The target is a DUF559 domain-containing protein from Leucobacter, and the stretch used here may be one domain of it. The structures and outcomes below are all computed, not measured: likely, but unverified.

Target sequence: MLHGCPIALSPEPHVSILRPGSRATARGAIGHTHAAPLMPWRHGESGAPLVSPMLALTQAAAVLPFRELVVAADHLIRPRRERAGGPIVTLEGLRDAARGACTRGSRRARAAIELARPGAESRMETLLRLLMVAFGIPELPLQVDVHDALGRWIGRCDMAELERRIIVEYDGEQHRTSDEQYTRDANRIAAAQDAGFRVLRFRWSDVTRTPRATAQRIAAALGVPLVPPGDPLRGFLAER

The binder is a small protein of 72 residues. Starting design: RWRLVEAYMVNGYALAFFDNDDGDVVLVLAPAESVDVDGDEVTISLPDGSVLVIRIDNERDELSINRYPRRR

Structure prediction before any mutation:
């Protein structure tokens, strides 16, 4: 049993750095780095004893709802196309870091890691995916390149089922910044529709205020039934 | 090159994620009253009235995190 695992966060800001020696510095915050064996968390230290990403998730598990732990895990394992050796934080690396935890936070963090998937580029993409999982909808591939009938690239979609030609996306356009980007997005959607894709796009309220109706639309498009949510996603959006 | 992945508020906490081309990741988790994003700068208003400022300086390939007392 590993003693010194955090049970509750202090009121101070916490910073976790996944590779010591990077050009990231912190003052006035509690620093966590992880390139060495697990160490007890220490208040007020920059460059403090190393803490694994799993322990950082365990700390978050004490204060955040389960869905947010999956969001954090998805961010940690997100593919970085610029890096030749692949992601530094892998799903297996997170699972390995989960050993030795001694609180319910570690149990919640491990469960969140099992639901984490590489590919989501935002919180709301993760939440839309989790909505589908919560209602028993089969998981779709993430970050899918879609082509027209002539093989020309149309775009990369959040989620797609290529055989049924269904696209499922989160639409985060709350403050559109340019007419060019709006036009490119509209053209991408039109091209996908011309290529025979059914494009389902959802906004914040679809995910957060009417999750069951959103799930019903997705399930109908995929030709699958809904299932009531079970653990660990029971009360998916209601958990505090 | 450092970039802000995402910053947001949930349940009285601020979360902010940063990464770079080398695959380094920084996660900030803090009790907070607000988070403000302005280009390459994230400002987190802490409950004691101080602010945590995260700045990206890609000319120096740096991410800095500094705490300041309450702004006037």
């Amino acid at each position: 049993m590993l003693h010194g695992c955090p049970i509750a966060l202090s009121p101070e800001p916490h910073v976790s750095i996944l590779r010591p020696g990077s050009r990231a510095t912190a003052r006035g915050a509690i620093g966590h780095t992880h390139a060495a064996p697990l160490m007890p968390w220490r208040h007020g230290e920059s460059g403090a004893p190393l803490v694994s990403p799993m322990l950082a998730l365990t700390q978050a598990a004490a204060v955040l709802p389960f869905r947010e732990l999956v969001v954090a895990a998805d961010h940690l394992i997100r593919p970085r196309r610029e890096r030749a050796g692949g992601p530094i934080v892998t799903l297996e690396g997170l699972r390995d870091a989960a050993r030795g935890a001694c609180t319910r936070g570690s149990r919640r963090a491990r469960a969140a890691i099992e639901l984490a998937r590489p590919g989501a580029e935002s919180r709301m993409e993760t939440l839309l995916r989790l909505l589908m999982v919560a209602f028993g909808i089969p998981e779709l591939p993430l970050q899918v390149d879609v082509h027209d009938a002539l093989g020309r690239w149309i775009g990369r979609c959040d989620m797609a089922e290529l055989e049924r030609r269904i696209i499922v996306e989160y639409d985060g356009e709350q403050h559109r910044t340019s007419d060019e980007q709006y036009t490119r997005d509209a053209n991408r959607i039109a091209a996908a529709q011309d290529a025979g894709f059914r494009v389902l796009r959802f906004r914040w309220s679809d995910v957060t205020r009417t999750p069951r109706a959103t799930a019903q639309r997705i399930a109908a498009a995929l030709g699958v039934p809904l299932v009531p949510p079970g653990d660990p996603l029971r009360g998916f959006l209601a958990e505090r | 090159r450092w970039r802000l992945v995402e910053a947001y508020m949930v349940n009285g906490y601020a979360l902010a994620f940063f990464d770079n081309d080398d695959g380094d990741v920084v996660l900030v988790l803090a009790p907070a009253e607000s988070v403000d994003v302005d280009g390459d700068e994230v400002t987190i208003s802490l409950p004691d009235g101080s602010v945590l400022v995260i700045r990206i300086d890609n000319e120096r390939d740096e991410l800095s995190i500094n705490r300041y007392p309450r702004r006037r």

In the modelled complex, the binder's strand 3 lies along the target's strand H14 to L18, joined to it backbone to backbone through V25, L27 and L29. At one edge, the binder's strand 7 pairs with the target's R23, T25 and R27, while its R67 forms a salt bridge with the target's E12. Strands 1 and 2 cover target helices: E6 and Y8 sit near H75 and R123, Y13 and L15 near V63 and L64, and F17 against A72 and H75. Two binder acids, D19 and D24, face the target's arginines R78, R80 and R19.

Each variant below is compared with the parent, the best design so far.

## E6→L

How would E6→L change the binder's engagement with the target? In the parent, E6 on strand 1 hydrogen-bonds to the target's H75, reaches the backbone of R123 with its side chain, and rests against H75, S122 and R123.

It is predicted to weaken engagement greatly, so the parent stays. The model no longer places the binder with confidence, leaving no new contacts to read. A likely reason is that leucine fills space but cannot replace glutamate's charge or hydrogen bonds.

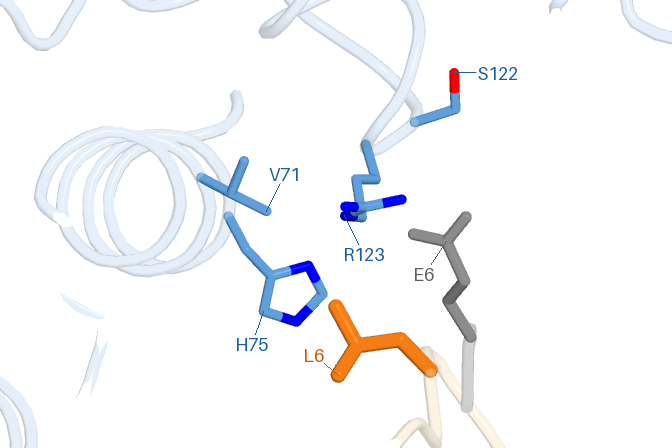
E6→L on the binder, with the old side chain gray, the new one orange, and target residues V71, H75, S122 and R123 blue. Each close-up shows one of several predicted models, with close polar atoms joined by dashes; the description keeps to bonds found in a majority of the models.

## Y8→S with D61→P

Is a variant carrying both Y8→S and D61→P likely to gain or lose affinity for the target? Y8, on strand 1, lies against the target's R123. D61, on strand 7, makes only slight contact with the target's R23.

It is likely to lose affinity, and by a large margin in the prediction; the parent is kept. Again the binder's placement becomes uncertain. Serine is too small to replace tyrosine's aromatic surface, which may matter, but proline arrives at the same time and the two effects can't be separated.

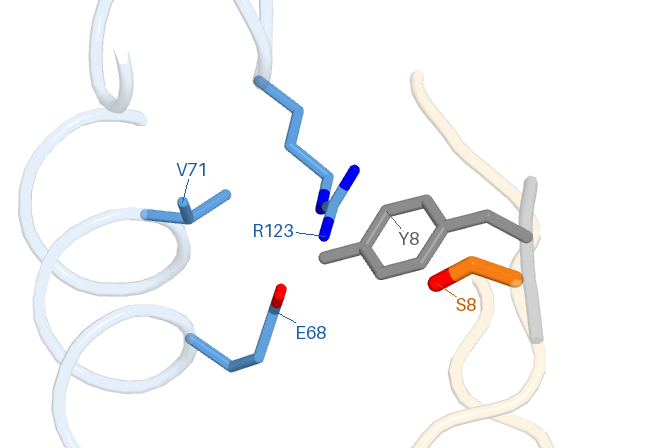
Y8→S, old side chain gray and new one orange, near target residues E68, V71 and R123 in blue.

## E6→A

Is the E6→A variant a weaker or stronger partner for the target? This is the glutamate that bonds with the target's H75 and with the backbone of R123, now cut back to a single methyl group.

Weaker, it appears, and by a lot in the model, so the parent still stands. No trustworthy placement comes back here either. Alanine is small and leucine is large, yet both fare badly; what they share is the loss of glutamate's polar, charged end, which is probably what counts.

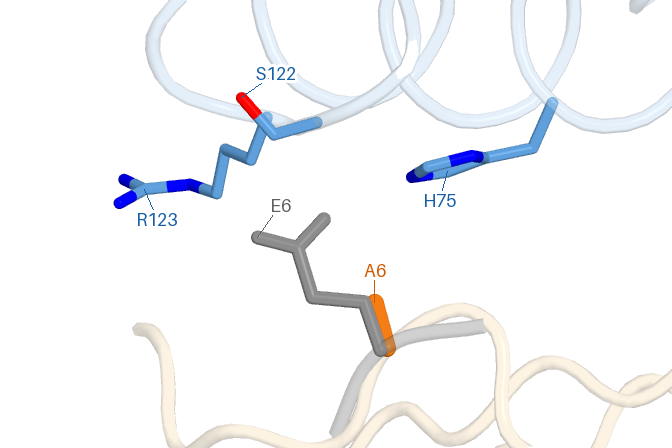
E6→A laid onto the parent's pose, old side chain gray and new one orange, with target residues H75, S122 and R123 blue.

## L27→Q

Hypothetically, would L27→Q make this binder worse at binding the target or better? L27 sits mid-strand 3, where its backbone pairs with that of the target's S16.

Worse, and by a wide margin, the model predicts; the parent is unchanged. Q27 keeps the backbone pairing, but the pose shifts. The binder's N11 now bonds to the backbone of V63 and V25 meets I88, while E6 loses its packing on H75, L15 loses L64 and E62 loses R23. Glutamine's polar end probably suits this spot, with alanines and a leucine nearby, less well than a greasy side chain.

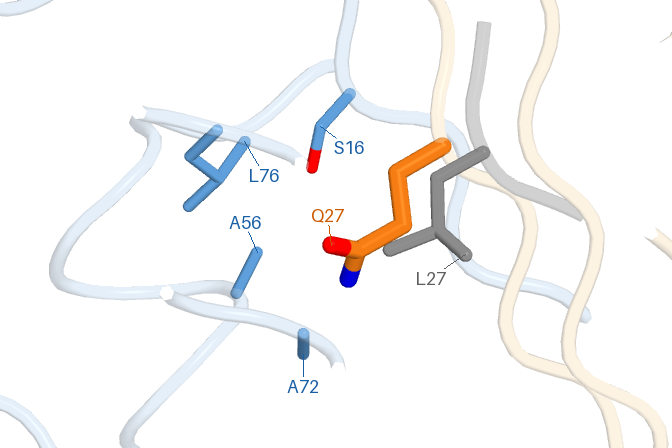
L27→Q, old side chain gray and new one orange, with target residues S16, A56, A72 and L76 blue.

## V25→F

How would V25→F change the interaction with the target? V25, also on strand 3, pairs through its backbone with the target's L18 and rests its small side chain on that same leucine.

It would strengthen it, by the model's estimate, and F25 joins the parent. The backbone pairing survives, and the new ring touches H75, L76 and I88 as well as L18. Elsewhere, V5 gains H75, Y8 gains a hydrogen bond to E68 and L29 gains L64, while Y13 loses L64 and R67 loses its bond to the backbone of G28. The larger aromatic side chain likely covers more of the target's greasy surface.

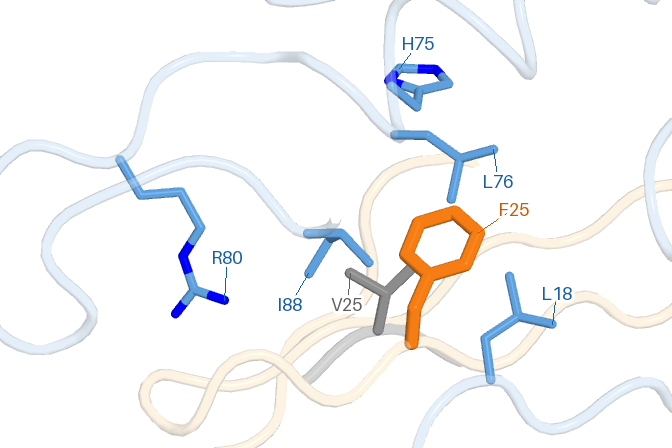
V25→F, old side chain gray and new one orange, with target residues L18, H75, L76, R80 and I88 blue.

## F17→Y with L63→V

Which direction does binding move with F17→Y and L63→V together? F17, on strand 2, lies against the target's A72 and H75. L63, on strand 7, pairs backbone to backbone with R23 and T25.

Sharply downward, in the prediction, and the parent remains. Y17 keeps both of its neighbors. V63 loses its backbone pairing and meets the target's W41 instead, and nearby I65 loses its pairing with T25 and R27. The visible damage is on strand 7, but with two changes made at once, neither can be blamed alone.

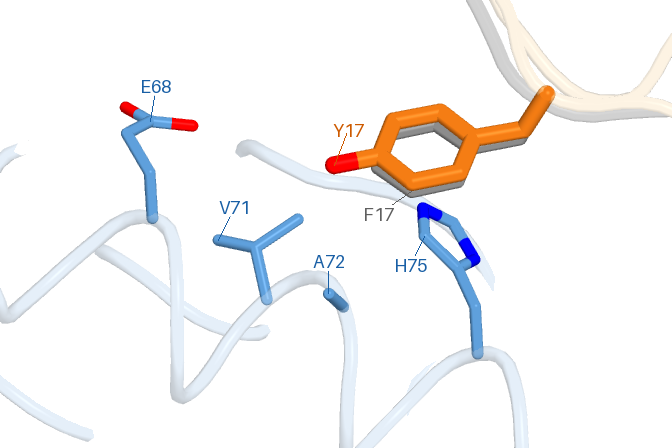
F17→Y, old side chain gray and new one orange, with target residues E68, V71, A72 and H75 blue.

## E62→W

How would E62→W change the binder's engagement with the target? E62, on strand 7, rests against the target's R23.

It is predicted to leave engagement about unchanged, so the parent is kept. W62 touches the same arginine. Elsewhere, the binder's D21 comes near the target's E82, a pairing of like charges, and N11 loses R240. An arginine can sit comfortably beside either an acid or an aromatic ring, which may be why the swap matters little.

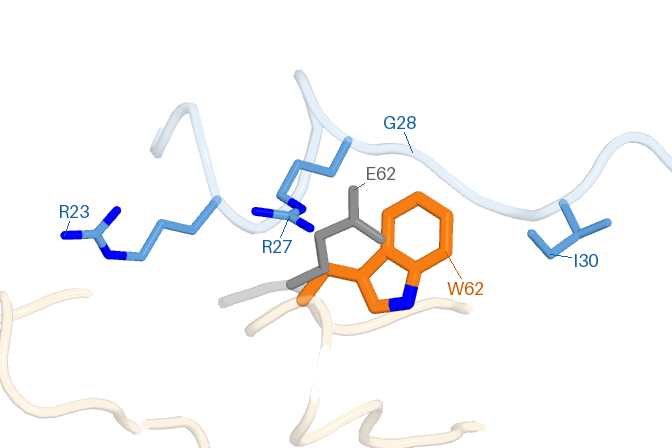
E62→W, old side chain gray and new one orange, with target residues R23, R27, G28 and I30 blue.

## D24→Y with L27→M

Is a variant with D24→Y and L27→M likely to gain or lose affinity? Both residues are on strand 3. D24 packs against the target's R19 and G21 and bonds to the backbone of G21; L27 pairs through its backbone with S16.

Likely to gain affinity, according to the model, and both changes enter the parent. Y24 packs on R19 and hydrogen-bonds to it, while M27 keeps its pairing and adds contact with A56. The pose shifts, costing strand 7 its contacts with R23 and T25. Both new side chains plausibly add useful surface, but their shares can't be told apart.

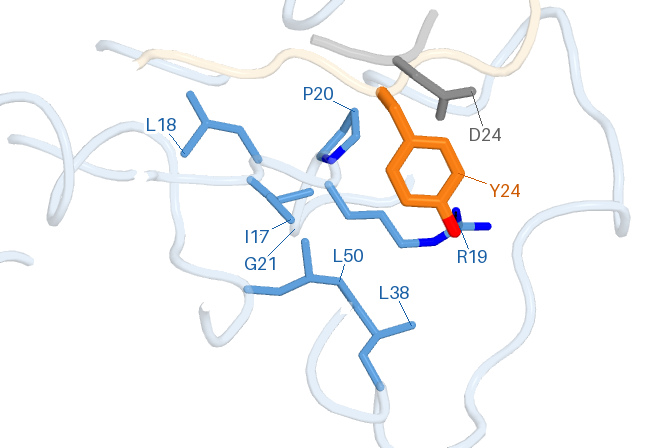
D24→Y, old side chain gray and new one orange, with target residues I17, L18, R19, P20, G21, L38 and L50 blue.

## P31→K

Is the P31→K variant a weaker or stronger partner for the target? P31, at the end of strand 3, rests on the target's P11.

Apparently neither; predicted binding is about the same, and the parent keeps its proline. K31 finds no lasting contact with the target, though the pose shifts and Y24 now reaches I17. The proline's small contact at this edge probably contributes little.

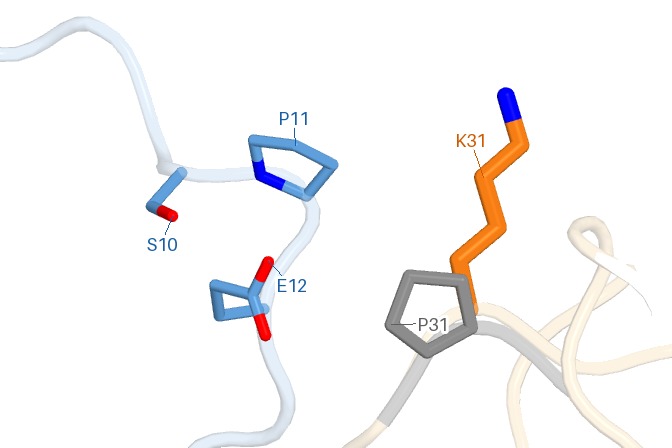
P31→K, old side chain gray and new one orange, with target residues S10, P11 and E12 blue.

## Y13→R

Hypothetically, would Y13→R make this binder worse at binding the target or better? Y13, on strand 2, lies against the target's V63.

Better, the model predicts, and R13 joins the parent. The new side chain still packs on V63, and at the far end of the binder Y68 picks up the target's P37. These contacts don't really explain the gain.

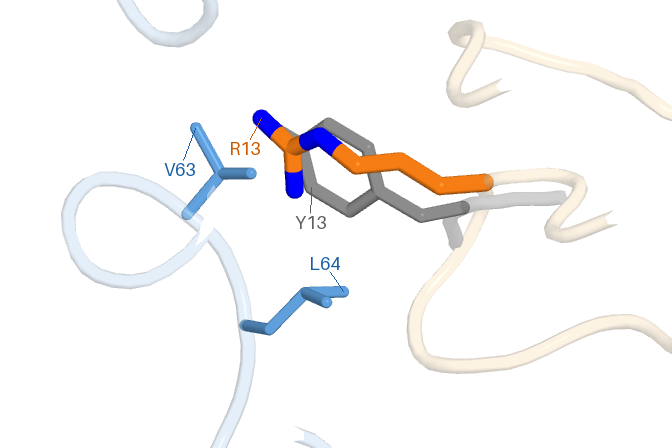
Y13→R, old side chain gray and new one orange, with target residues V63 and L64 blue.

## N11→F with G23→V

How would N11→F and G23→V together change the interaction with the target? N11, in a loop, packs on the target's R240 and bonds to its backbone. G23, at the start of strand 3, lightly brushes L18, R19, P20, R83 and I88.

They would weaken it greatly, by the model's reckoning, so the parent holds. Yet F11 touches P65, E239 and R240, and V23 packs on R19. The binder's R3 moves near R80, like charge to like, and Y68 loses P37. Added contact has not helped; valine's extra bulk where glycine sat close to the target may be a cause, but the pair was not separated.

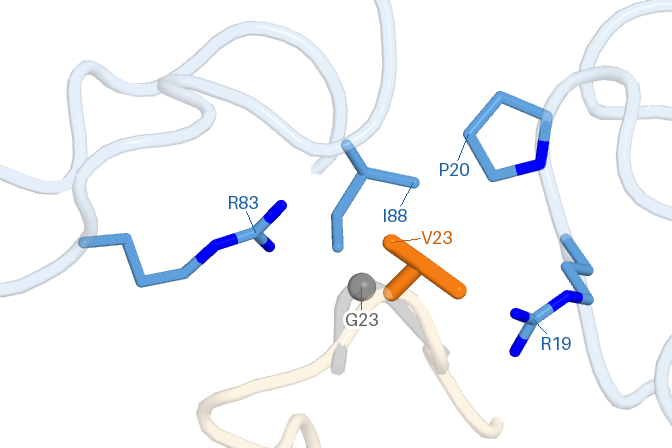
G23→V, old residue gray and new side chain orange, with target residues R19, P20, R83 and I88 blue.

## Y8→L with L52→M

Which direction does binding move with Y8→L and L52→M? Y8 now hydrogen-bonds to the target's E68 as well as packing on R123. L52, on strand 6, rests on P13.

Far downward, in the prediction; the parent stays. L8 still packs on R123 and M52 on P13, but the bond to E68 is gone, E6 loses its hydrogen bond to H75, and Y68 loses P37. Leucine has no hydroxyl to offer E68, a plausible reason, though the second change clouds it.

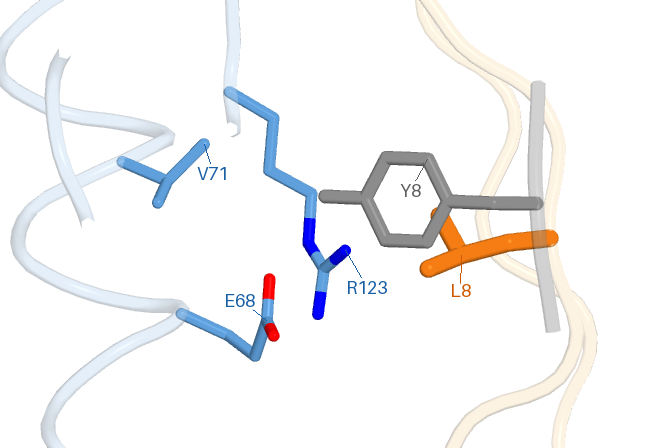
Y8→L, old side chain gray and new one orange, with target residues E68, V71 and R123 blue.

## V5→P with Y24→F

How would V5→P and Y24→F change the binder's engagement with the target? V5, on strand 1, packs on the target's H75. Y24 packs on I17 and R19 and hydrogen-bonds to R19.

They are predicted to weaken engagement, and the parent is kept. P5 has no lasting contact, and F24 keeps only R19, without the hydrogen bond. R3 does gain a salt bridge with the target's E121, but E6 loses R123 and D21 loses its backbone bond to R83. Phenylalanine lacks tyrosine's hydroxyl, which may contribute; the proline may too.

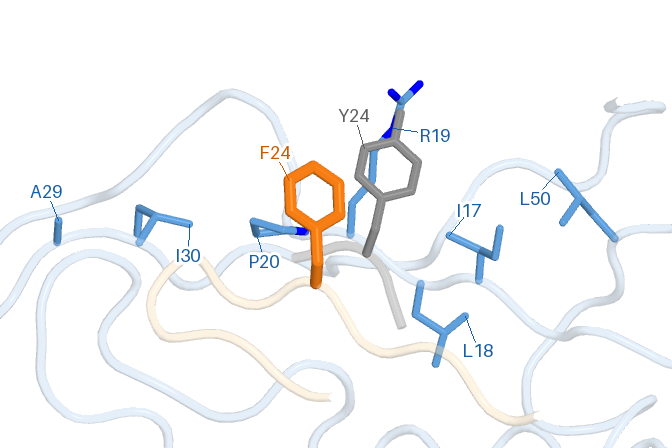
Y24→F, old side chain gray and new one orange, with target residues I17, L18, R19, P20, A29, I30 and L50 blue.

## Y68→F

Is the Y68→F variant likely to gain or lose affinity for the target? Y68, near the end of strand 7, packs on the target's P37.

Likely neither; predicted affinity about holds, and the parent is unchanged. F68 only grazes A35 and A36, while neighboring R67 gains a backbone pairing with A35. Tyrosine's hydroxyl made no bond to the target here, so little was probably lost with it.

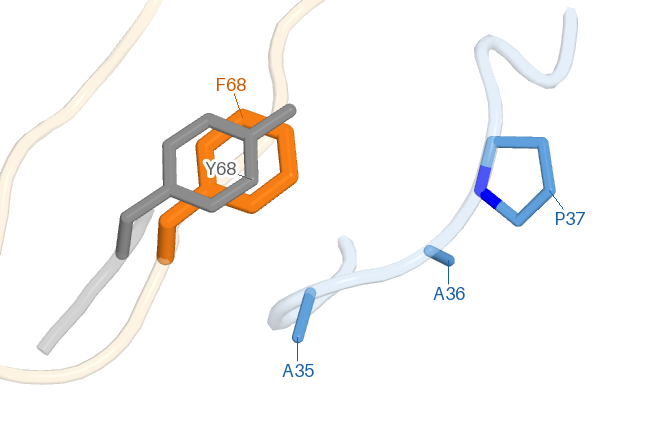
Y68→F, old side chain gray and new one orange, with target residues A35, A36 and P37 blue.

## V26→Y

Is the V26→Y variant a weaker or stronger partner for the target? V26, on strand 3, packs on the target's I17.

Weaker, it appears from the model, so the parent remains. Y26 merely skims L9, and the pose shifts: D19 gains packing on R80, but P31 loses P11, L46 loses P13 and I65 loses V15. Tyrosine is probably too bulky for a place that valine fills neatly.

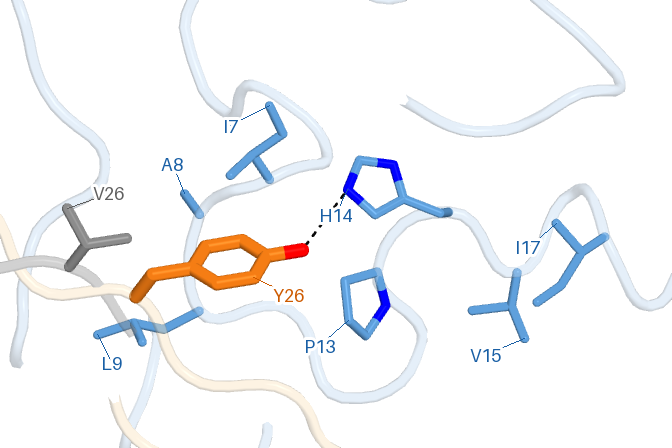
V26→Y, old side chain gray and new one orange, with target residues I7, A8, L9, P13, H14, V15 and I17 blue.

## N58→R

Hypothetically, would N58→R make this binder worse at binding the target or better? N58 sits in a loop and has no lasting contact with the target.

Neither better nor worse, to any clear degree, in the prediction; the parent stands. R58 finds no partner either, and a charge with nothing to meet can be expected to do little.

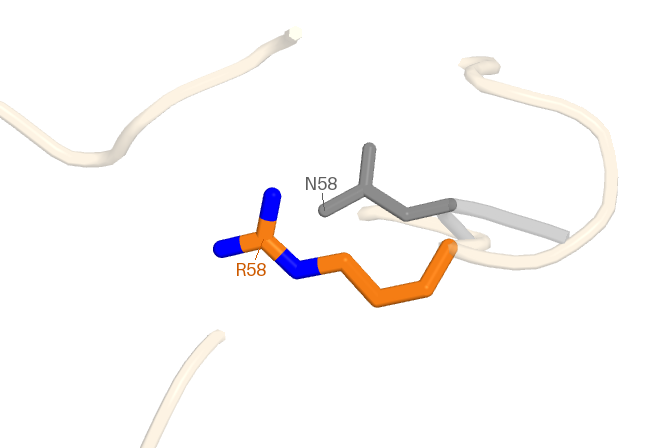
N58→R, old side chain gray and new one orange, with no target residue close enough to be drawn.

## The final design

The best design is the parent as it now stands, carrying Y13→R, D24→Y, V25→F and L27→M. It is predicted to bind far better than the starting design.

Final sequence: RWRLVEAYMVNGRALAFFDNDDGYFVMVLAPAESVDVDGDEVTISLPDGSVLVIRIDNERDELSINRYPRRR

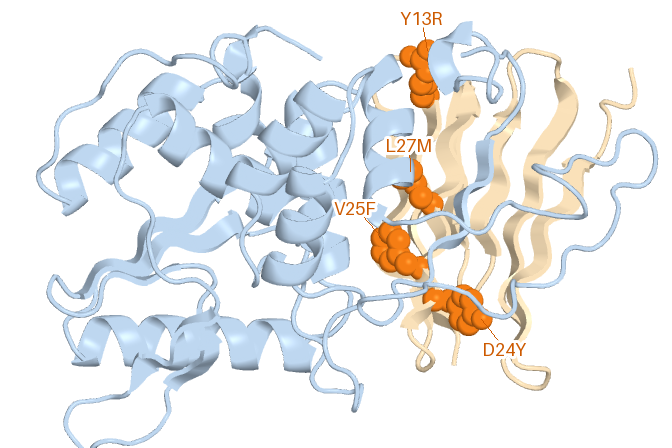
The whole final complex, target pale blue and binder pale orange, with the side chains that differ from the start shown as orange spheres.

## What this target wants from a binder

The predictions favor a binder whose strand 3 pairs with the target's strand H14 to L18 and presents well-chosen side chains along it. Position 25 favors a large aromatic, which spreads over L18, H75, L76 and I88. Position 27 favors a greasy side chain: glutamine fares far worse, while methionine does well, though it arrived together with Y24. Position 24 seems to suit tyrosine beside R19, with the same doubt. Position 26 favors compact valine over tyrosine.

On strand 1, position 6 calls most clearly for glutamate, facing H75 and R123, since neither leucine nor alanine will do. Position 8 probably wants tyrosine, near E68 and R123, although both replacements were tried alongside other changes. On strand 2, arginine is favored over tyrosine at position 13, for reasons the contacts leave open.

Positions 31, 58, 62 and 68 tolerate the single changes tried, so they offer little leverage. What to avoid is stripping the polar group from position 6, placing a polar side chain at position 27, or forcing bulk in at position 26. Changing N11 and G23 together, or F17 and L63 together, is also disfavored, though which member of each pair does the harm remains unknown.